The target is the LTD domain of human lamin tail domain-containing protein 1. The site is a patch of β-strands and adjoining loops, where hydrophobic side chains lie beside polar ones, and the binder is a nanobody. All the structures and binding effects described here are computed, and none has been measured.

Target sequence: EVGQFTSSSLGDVEIAEVNVKGLFVKLINSSLDKEMAIGDHILQQNVNGQTISLYRFLPNIVMQANSTVTVWAAASEAKHQPPSDFLWKEQDKFRASPDCITILCKPNGQAIAWYTPIH

Starting nanobody: QVQLQESGGGLVQAGGSLRLSCAASGRTSSILAVGWYRQAPGKEREFVATIFRSGVLDYADSVKGRFTISRDNAKNTVYLQMNSLKPEDTAVYYCAASTLGEGFPPSIRERLMAYWGQGTQVTVSS

Numbering is sequential along each chain, with no antibody scheme applied. The starting nanobody meets the target through CDR3. Its Phe104 lies against target Ile103, Ala111 and Trp114, and its Leu112 against target Asn46, Ile101 and Ile103, with binder Pro105, Ile108, Arg111 and Ala114 completing the interface. Each variant is built on and compared with the template, meaning the best design so far.

## Variant 1: positions 99 and 111

Thr99His/Arg111Tyr is a much poorer predicted binder. In the template, Thr99 makes no lasting contact, while Arg111 rests on target Ile101 and Pro117. The variant cannot be placed reliably, perhaps because a rigid ring fits badly where the flexible arginine lies, although His99 may share the blame.

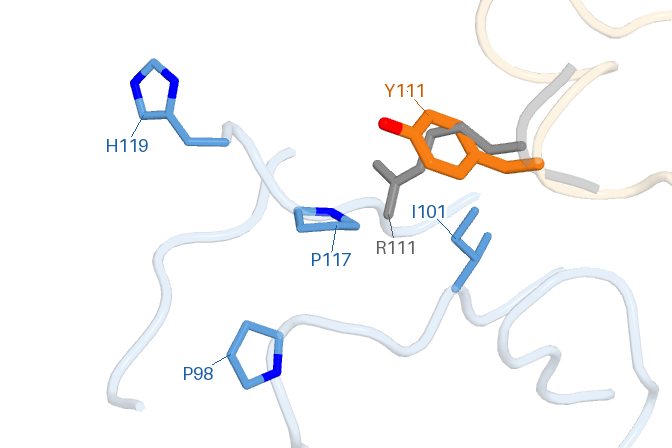
Arg111Tyr, with the old side chain gray, the new one orange, and target Pro98, Ile101, Pro117 and His119 blue. In every panel, a dashed line is a polar contact in that particular model; only those that persist from model to model count as bonds in the text.

## Variant 2: positions 100 and 102

Leu100Thr/Glu102Asp brings a large predicted loss. Binder Leu100 only grazes target Gln44, Asn46 and Ile103, and binder Glu102 brushes target Gln110 and Ala111. Such light contacts do not explain why the variant has no dependable binding mode.

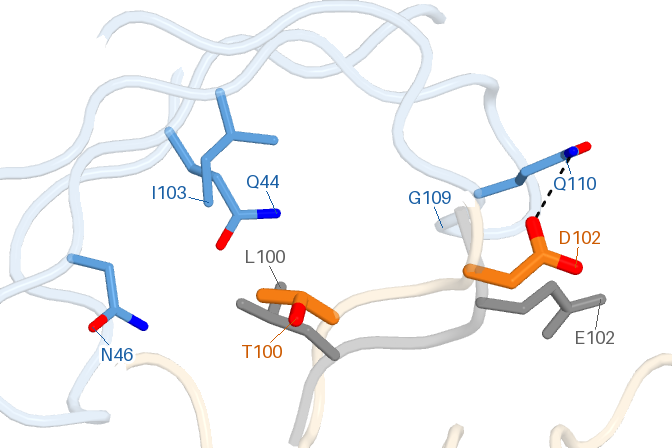
Leu100Thr/Glu102Asp with target Gln44, Asn46, Ile103, Gly109 and Gln110.

## Variant 3: positions 104, 112 and 113

Phe104Leu/Leu112Ile/Met113Asp is predicted to be very harmful. It reshapes binder Phe104 and Leu112, which both cover target Ile103, and puts a charge where binder Met113 skims target Asn48 and Gly49. No convincing complex emerges, and any of these changes could be responsible.

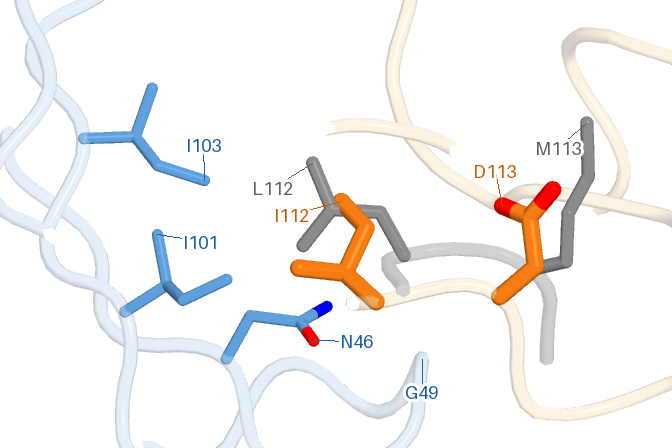
Leu112Ile/Met113Asp with target Asn46, Gly49, Ile101 and Ile103.

## Variant 4: positions 101 and 111

With Gly101Ser/Arg111Asp, the predicted loss is large and the binding geometry uncertain. Template Gly101 lightly touches target Gly109. At binder position 111, a short carboxylate probably cannot replace the long arginine chain lying on target Ile101 and Pro117, though the serine may also matter.

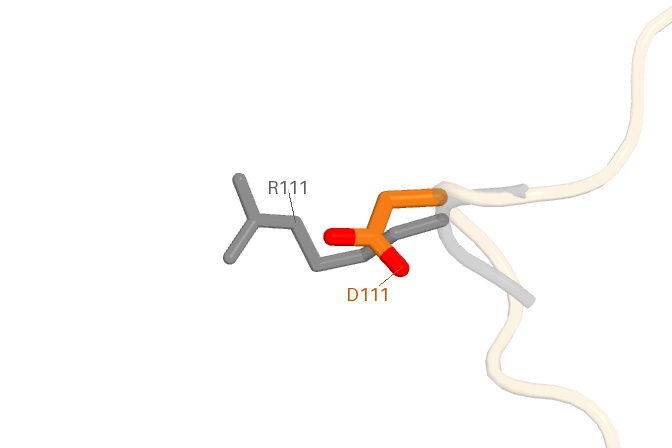
Arg111Asp, with the old binder laid onto the new pose and no target residue close enough to draw.

## Variant 5: positions 103 and 108

Gly103Phe/Ile108Tyr makes a far poorer predicted binder, with no well-defined position on the target. Template Gly103 just reaches target Leu10, Ala111 and Trp114, and template Ile108 sits on target Thr116. Aromatic rings here may be too bulky to let the loop settle.

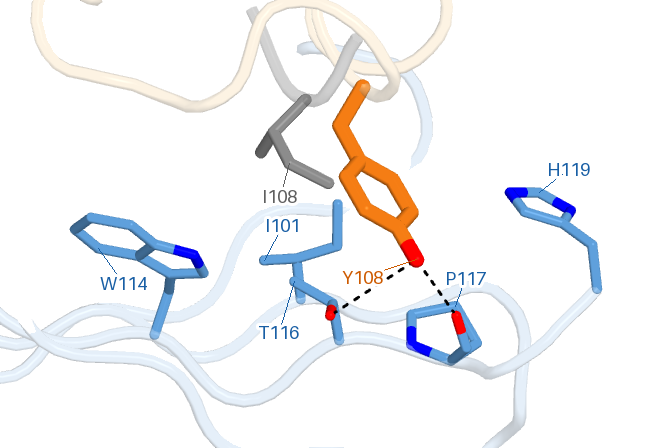
Ile108Tyr with target Ile101, Trp114, Thr116, Pro117 and His119.

## Variant 6: positions 104 and 111

A large predicted loss follows Phe104Met/Arg111Ile. The binder gives up the ring lying against target Ile103, Ala111 and Trp114, along with the arginine over target Ile101 and Pro117, and its placement becomes unreliable. Hydrophobicity alone may not suffice at binder position 111, but the changes cannot be separated.

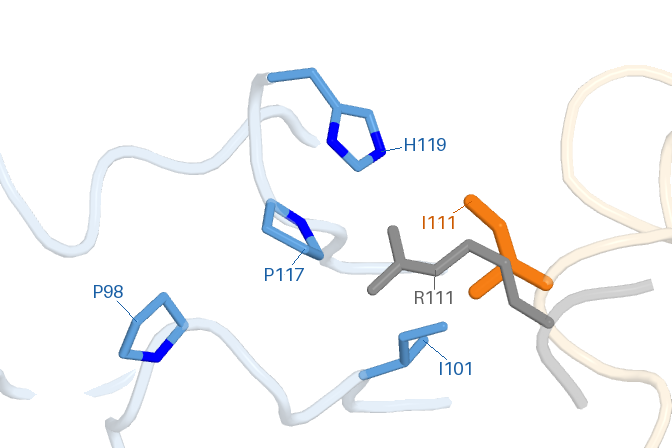
Arg111Ile with target Pro98, Ile101, Pro117 and His119.

## Variant 7: positions 32, 34 and 56

Leu32Asn/Val34Met/Val56Ile is predicted to be harmless but no help, so the template stays. These CDR1 and CDR2 positions have no persistent target contact before or after, which probably explains their tolerance.

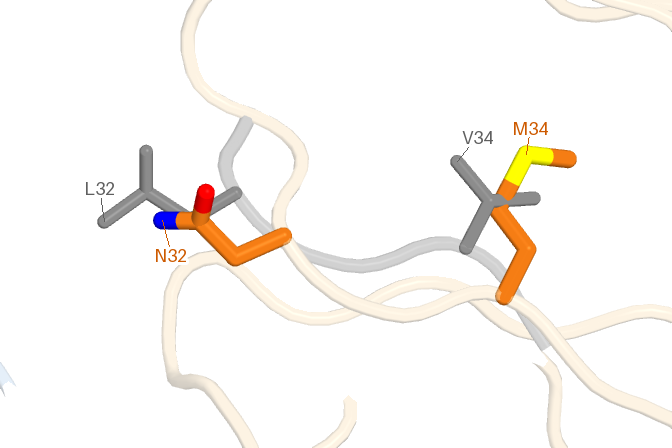
Leu32Asn/Val34Met, with no target residue near enough to draw.

## Variant 8: positions 101, 112 and 115

Gly101Asp/Leu112Gln/Tyr115Asn is predicted to be severely harmful, leaving no trustworthy pose. A polar amide is probably a poor substitute for binder Leu112 over target Ile101 and Ile103. The other changes may contribute, although template Gly101 only brushes target Gly109 and template Tyr115 makes no regular contact.

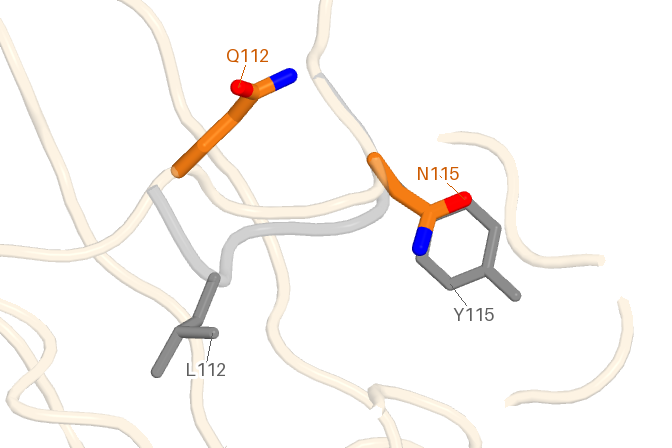
Leu112Gln/Tyr115Asn, with the old binder superposed on the new pose and no target residue within drawing range.

## Variant 9: positions 111, 112 and 114

Arg111Gly/Leu112His/Ala114Tyr gives a heavy predicted loss and no reliable complex. In the template, Arg111 and Leu112 together cover target Ile101, and binder Ala114 fits against target Gly49. Lost packing, added polarity and crowding by the tyrosine are all plausible causes.

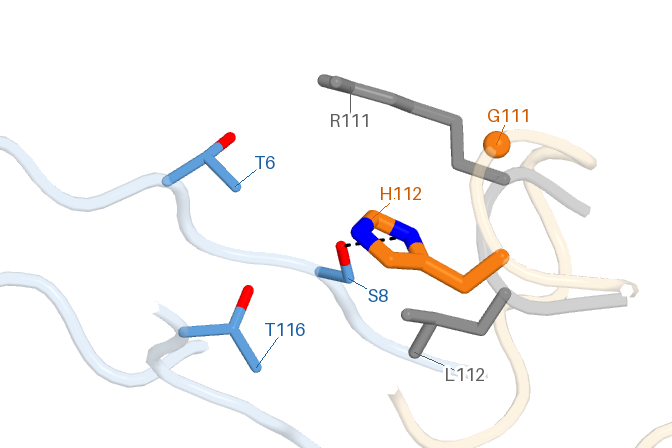
Arg111Gly/Leu112His, with the old binder laid onto the new pose and target Thr6, Ser8 and Thr116 drawn.

## Variant 10: positions 100 and 102

Leu100Val/Glu102Asp is predicted to be neutral and is not kept. Where the old residues only graze the surface, binder Val100 now presses on target Ile103. Backbone hydrogen bonds also join binder Asp102 to target Ala111 and binder Gly101 to target Gly109, without a net benefit.

The only difference from variant 2 is valine in place of threonine. Their shapes are nearly identical, so threonine's hydroxyl is probably unwelcome beside target Ile103.

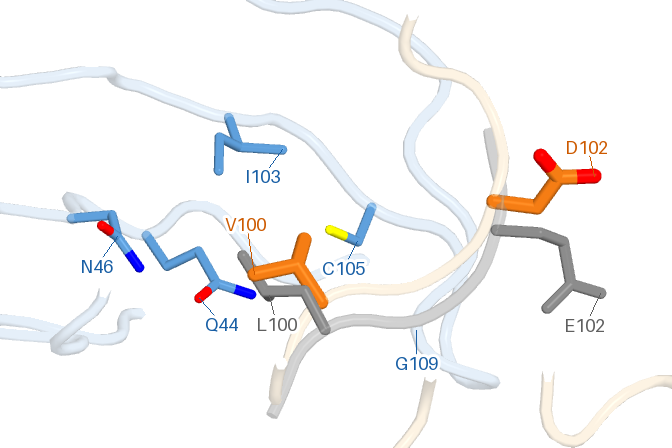
Leu100Val/Glu102Asp with target Gln44, Asn46, Ile103, Cys105 and Gly109.

## Variant 11: positions 102 and 114

Glu102Asp/Ala114Gly is a better predicted binder and becomes the template. The backbone hydrogen bonds to target Gly109 and Ala111 reappear, and binder Leu100 settles onto target Ile103. Binder position 114 trades packing against target Gly49 for a backbone hydrogen bond to target Gln50. Glycine's flexibility may help the loop seat itself, but neither change is tested alone.

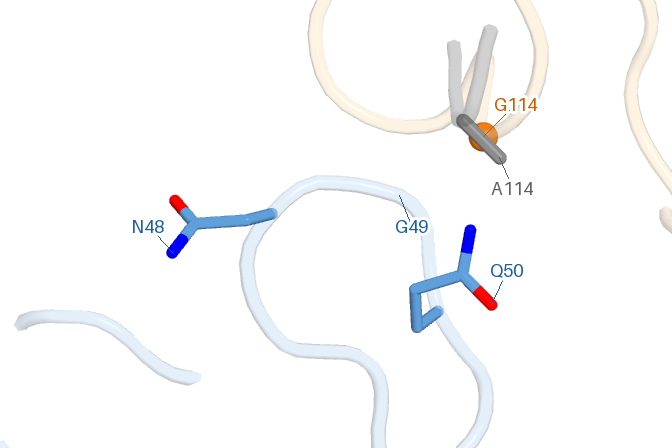
Ala114Gly with target Asn48, Gly49 and Gln50.

## Variant 12: positions 53 and 104

Arg53Trp/Phe104Leu brings a large predicted gain, and both changes carry forward. Position 53, in CDR2, has no sustained target contact with either side chain. Binder Leu104 stays on target Ala111 and Trp114, but both it and binder Leu100 lose their packing on target Ile103, so the contacts do not explain the gain. Leucine at 104, also present in variant 3, is evidently acceptable in this setting.

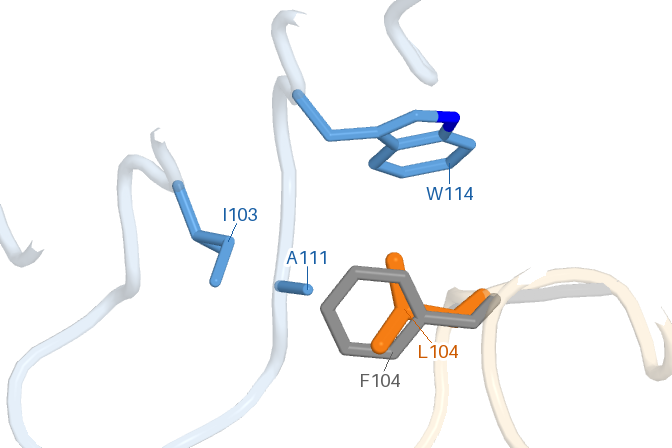
Phe104Leu with target Ile103, Ala111 and Trp114.

## Variant 13: positions 53, 100 and 109

Trp53Arg/Leu100Tyr/Arg109Met is predicted to be helpful and gives the new template. Where leucine makes only glancing contact, binder Tyr100 lies against target Gln44, Asn46 and Ile103 and hydrogen-bonds to target Asn46 and Thr51. A ring tipped with a hydroxyl suits this mixed surface. Binder positions 53 and 109 make no lasting contact before or after, so the tyrosine is the likeliest contributor, though it is not isolated.

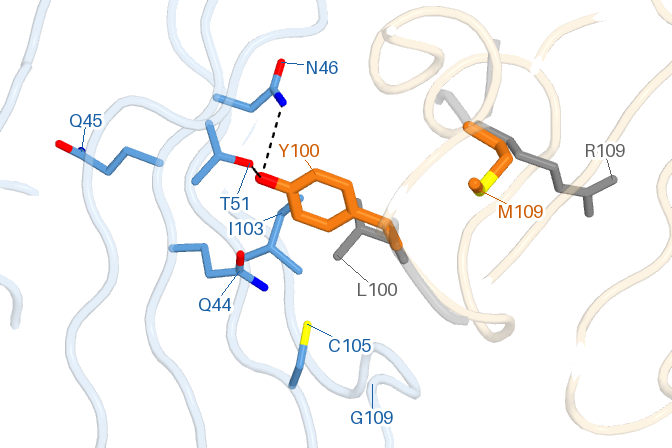
Leu100Tyr/Arg109Met with target residues including Gln44, Asn46, Thr51 and Ile103.

## Variant 14: positions 100, 104 and 114

Tyr100Leu/Leu104Phe/Gly114Ala is a much poorer predicted binder, and the template stands. Binder Phe104 regains target Ile103, while binder Ala114 rests on target Gly49 and hydrogen-bonds through its backbone to target Gln50. However, the tyrosine's packing and hydrogen bonds disappear, as do the bonds from binder Gly101 and Asp102 to target Gly109, Gln110 and Ala111. Those losses appear to outweigh the recovered contacts.

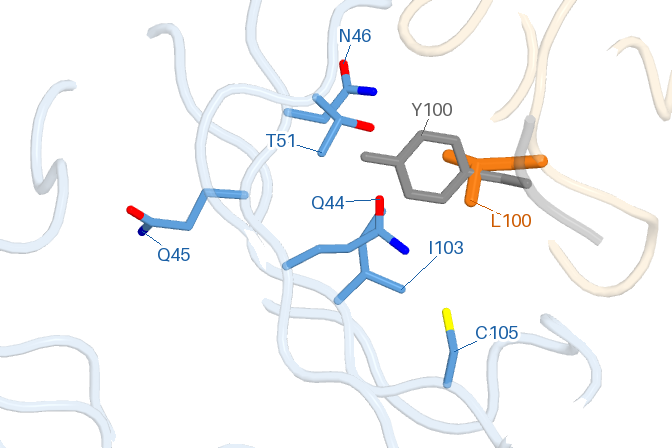
Tyr100Leu with target Gln44, Gln45, Asn46, Thr51, Ile103 and Cys105.

## Variant 15: positions 100, 102 and 105

For Tyr100Thr/Asp102His/Pro105Trp, the predicted loss is large, and the complex is ill defined. The binder loses the tyrosine that bonds to target Asn46 and Thr51 and the aspartate that bonds to target Gln110. A bulky indole also replaces the proline resting on target Trp114, which could alter the loop's shape.

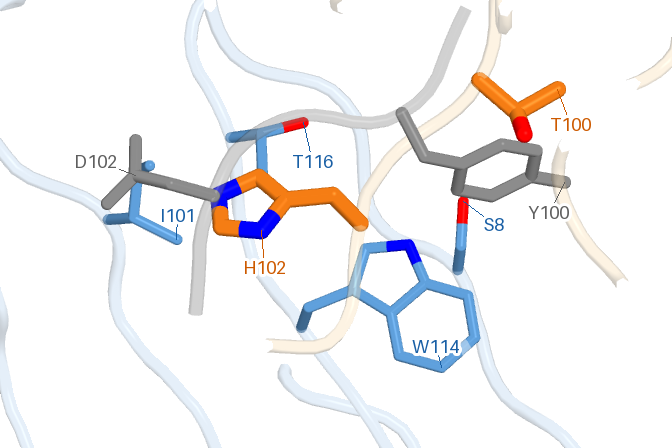
Tyr100Thr/Asp102His, with the old binder superposed on the new pose and target Ser8, Ile101, Trp114 and Thr116 drawn.

## What the target favors

The best design is variant 13, a far better predicted binder than the start, with a confidently modelled interface. It carries Leu100Tyr/Glu102Asp/Phe104Leu/Arg109Met/Ala114Gly, and position 53 is arginine again.

Final nanobody: QVQLQESGGGLVQAGGSLRLSCAASGRTSSILAVGWYRQAPGKEREFVATIFRSGVLDYADSVKGRFTISRDNAKNTVYLQMNSLKPEDTAVYYCAASTYGDGLPPSIMERLMGYWGQGTQVTVSS

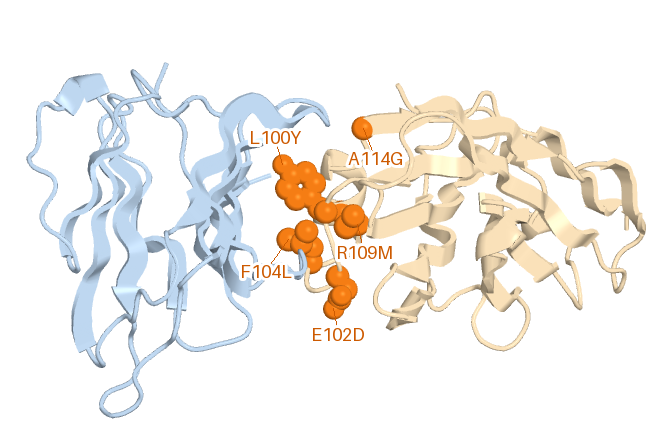
The whole final complex, with the target pale blue, the binder pale orange and the side chains that differ from the start as orange spheres.

The predictions favor a CDR3 that combines hydrophobic packing with hydrogen bonds to the target's polar groups. Binder Tyr100 does both, reaching from target Ile103 to target Asn46 and Thr51. Binder Gly101 and Asp102 pair with the target backbone at Gly109 and Ala111, and the aspartate also bonds to target Gln110.

Moderately sized nonpolar side chains supply much of the remaining packing: binder Leu104 and Pro105 on target Trp114, binder Ile108 on target Ile101 and Thr116, and binder Leu112 on target Asn46, Ile101 and Ile103. The long binder Arg111 covers target Ile101 and Pro117 while its backbone bonds to target Gly49, and the better designs have glycine nearby at binder position 114.

The predictions argue against threonine at binder position 100. More tentatively, since the changes come in groups, they also disfavor replacing the binder's Arg111 or Leu112, giving its Gly101 a side chain, or adding aromatic bulk at its positions 103, 105, 108 and 114.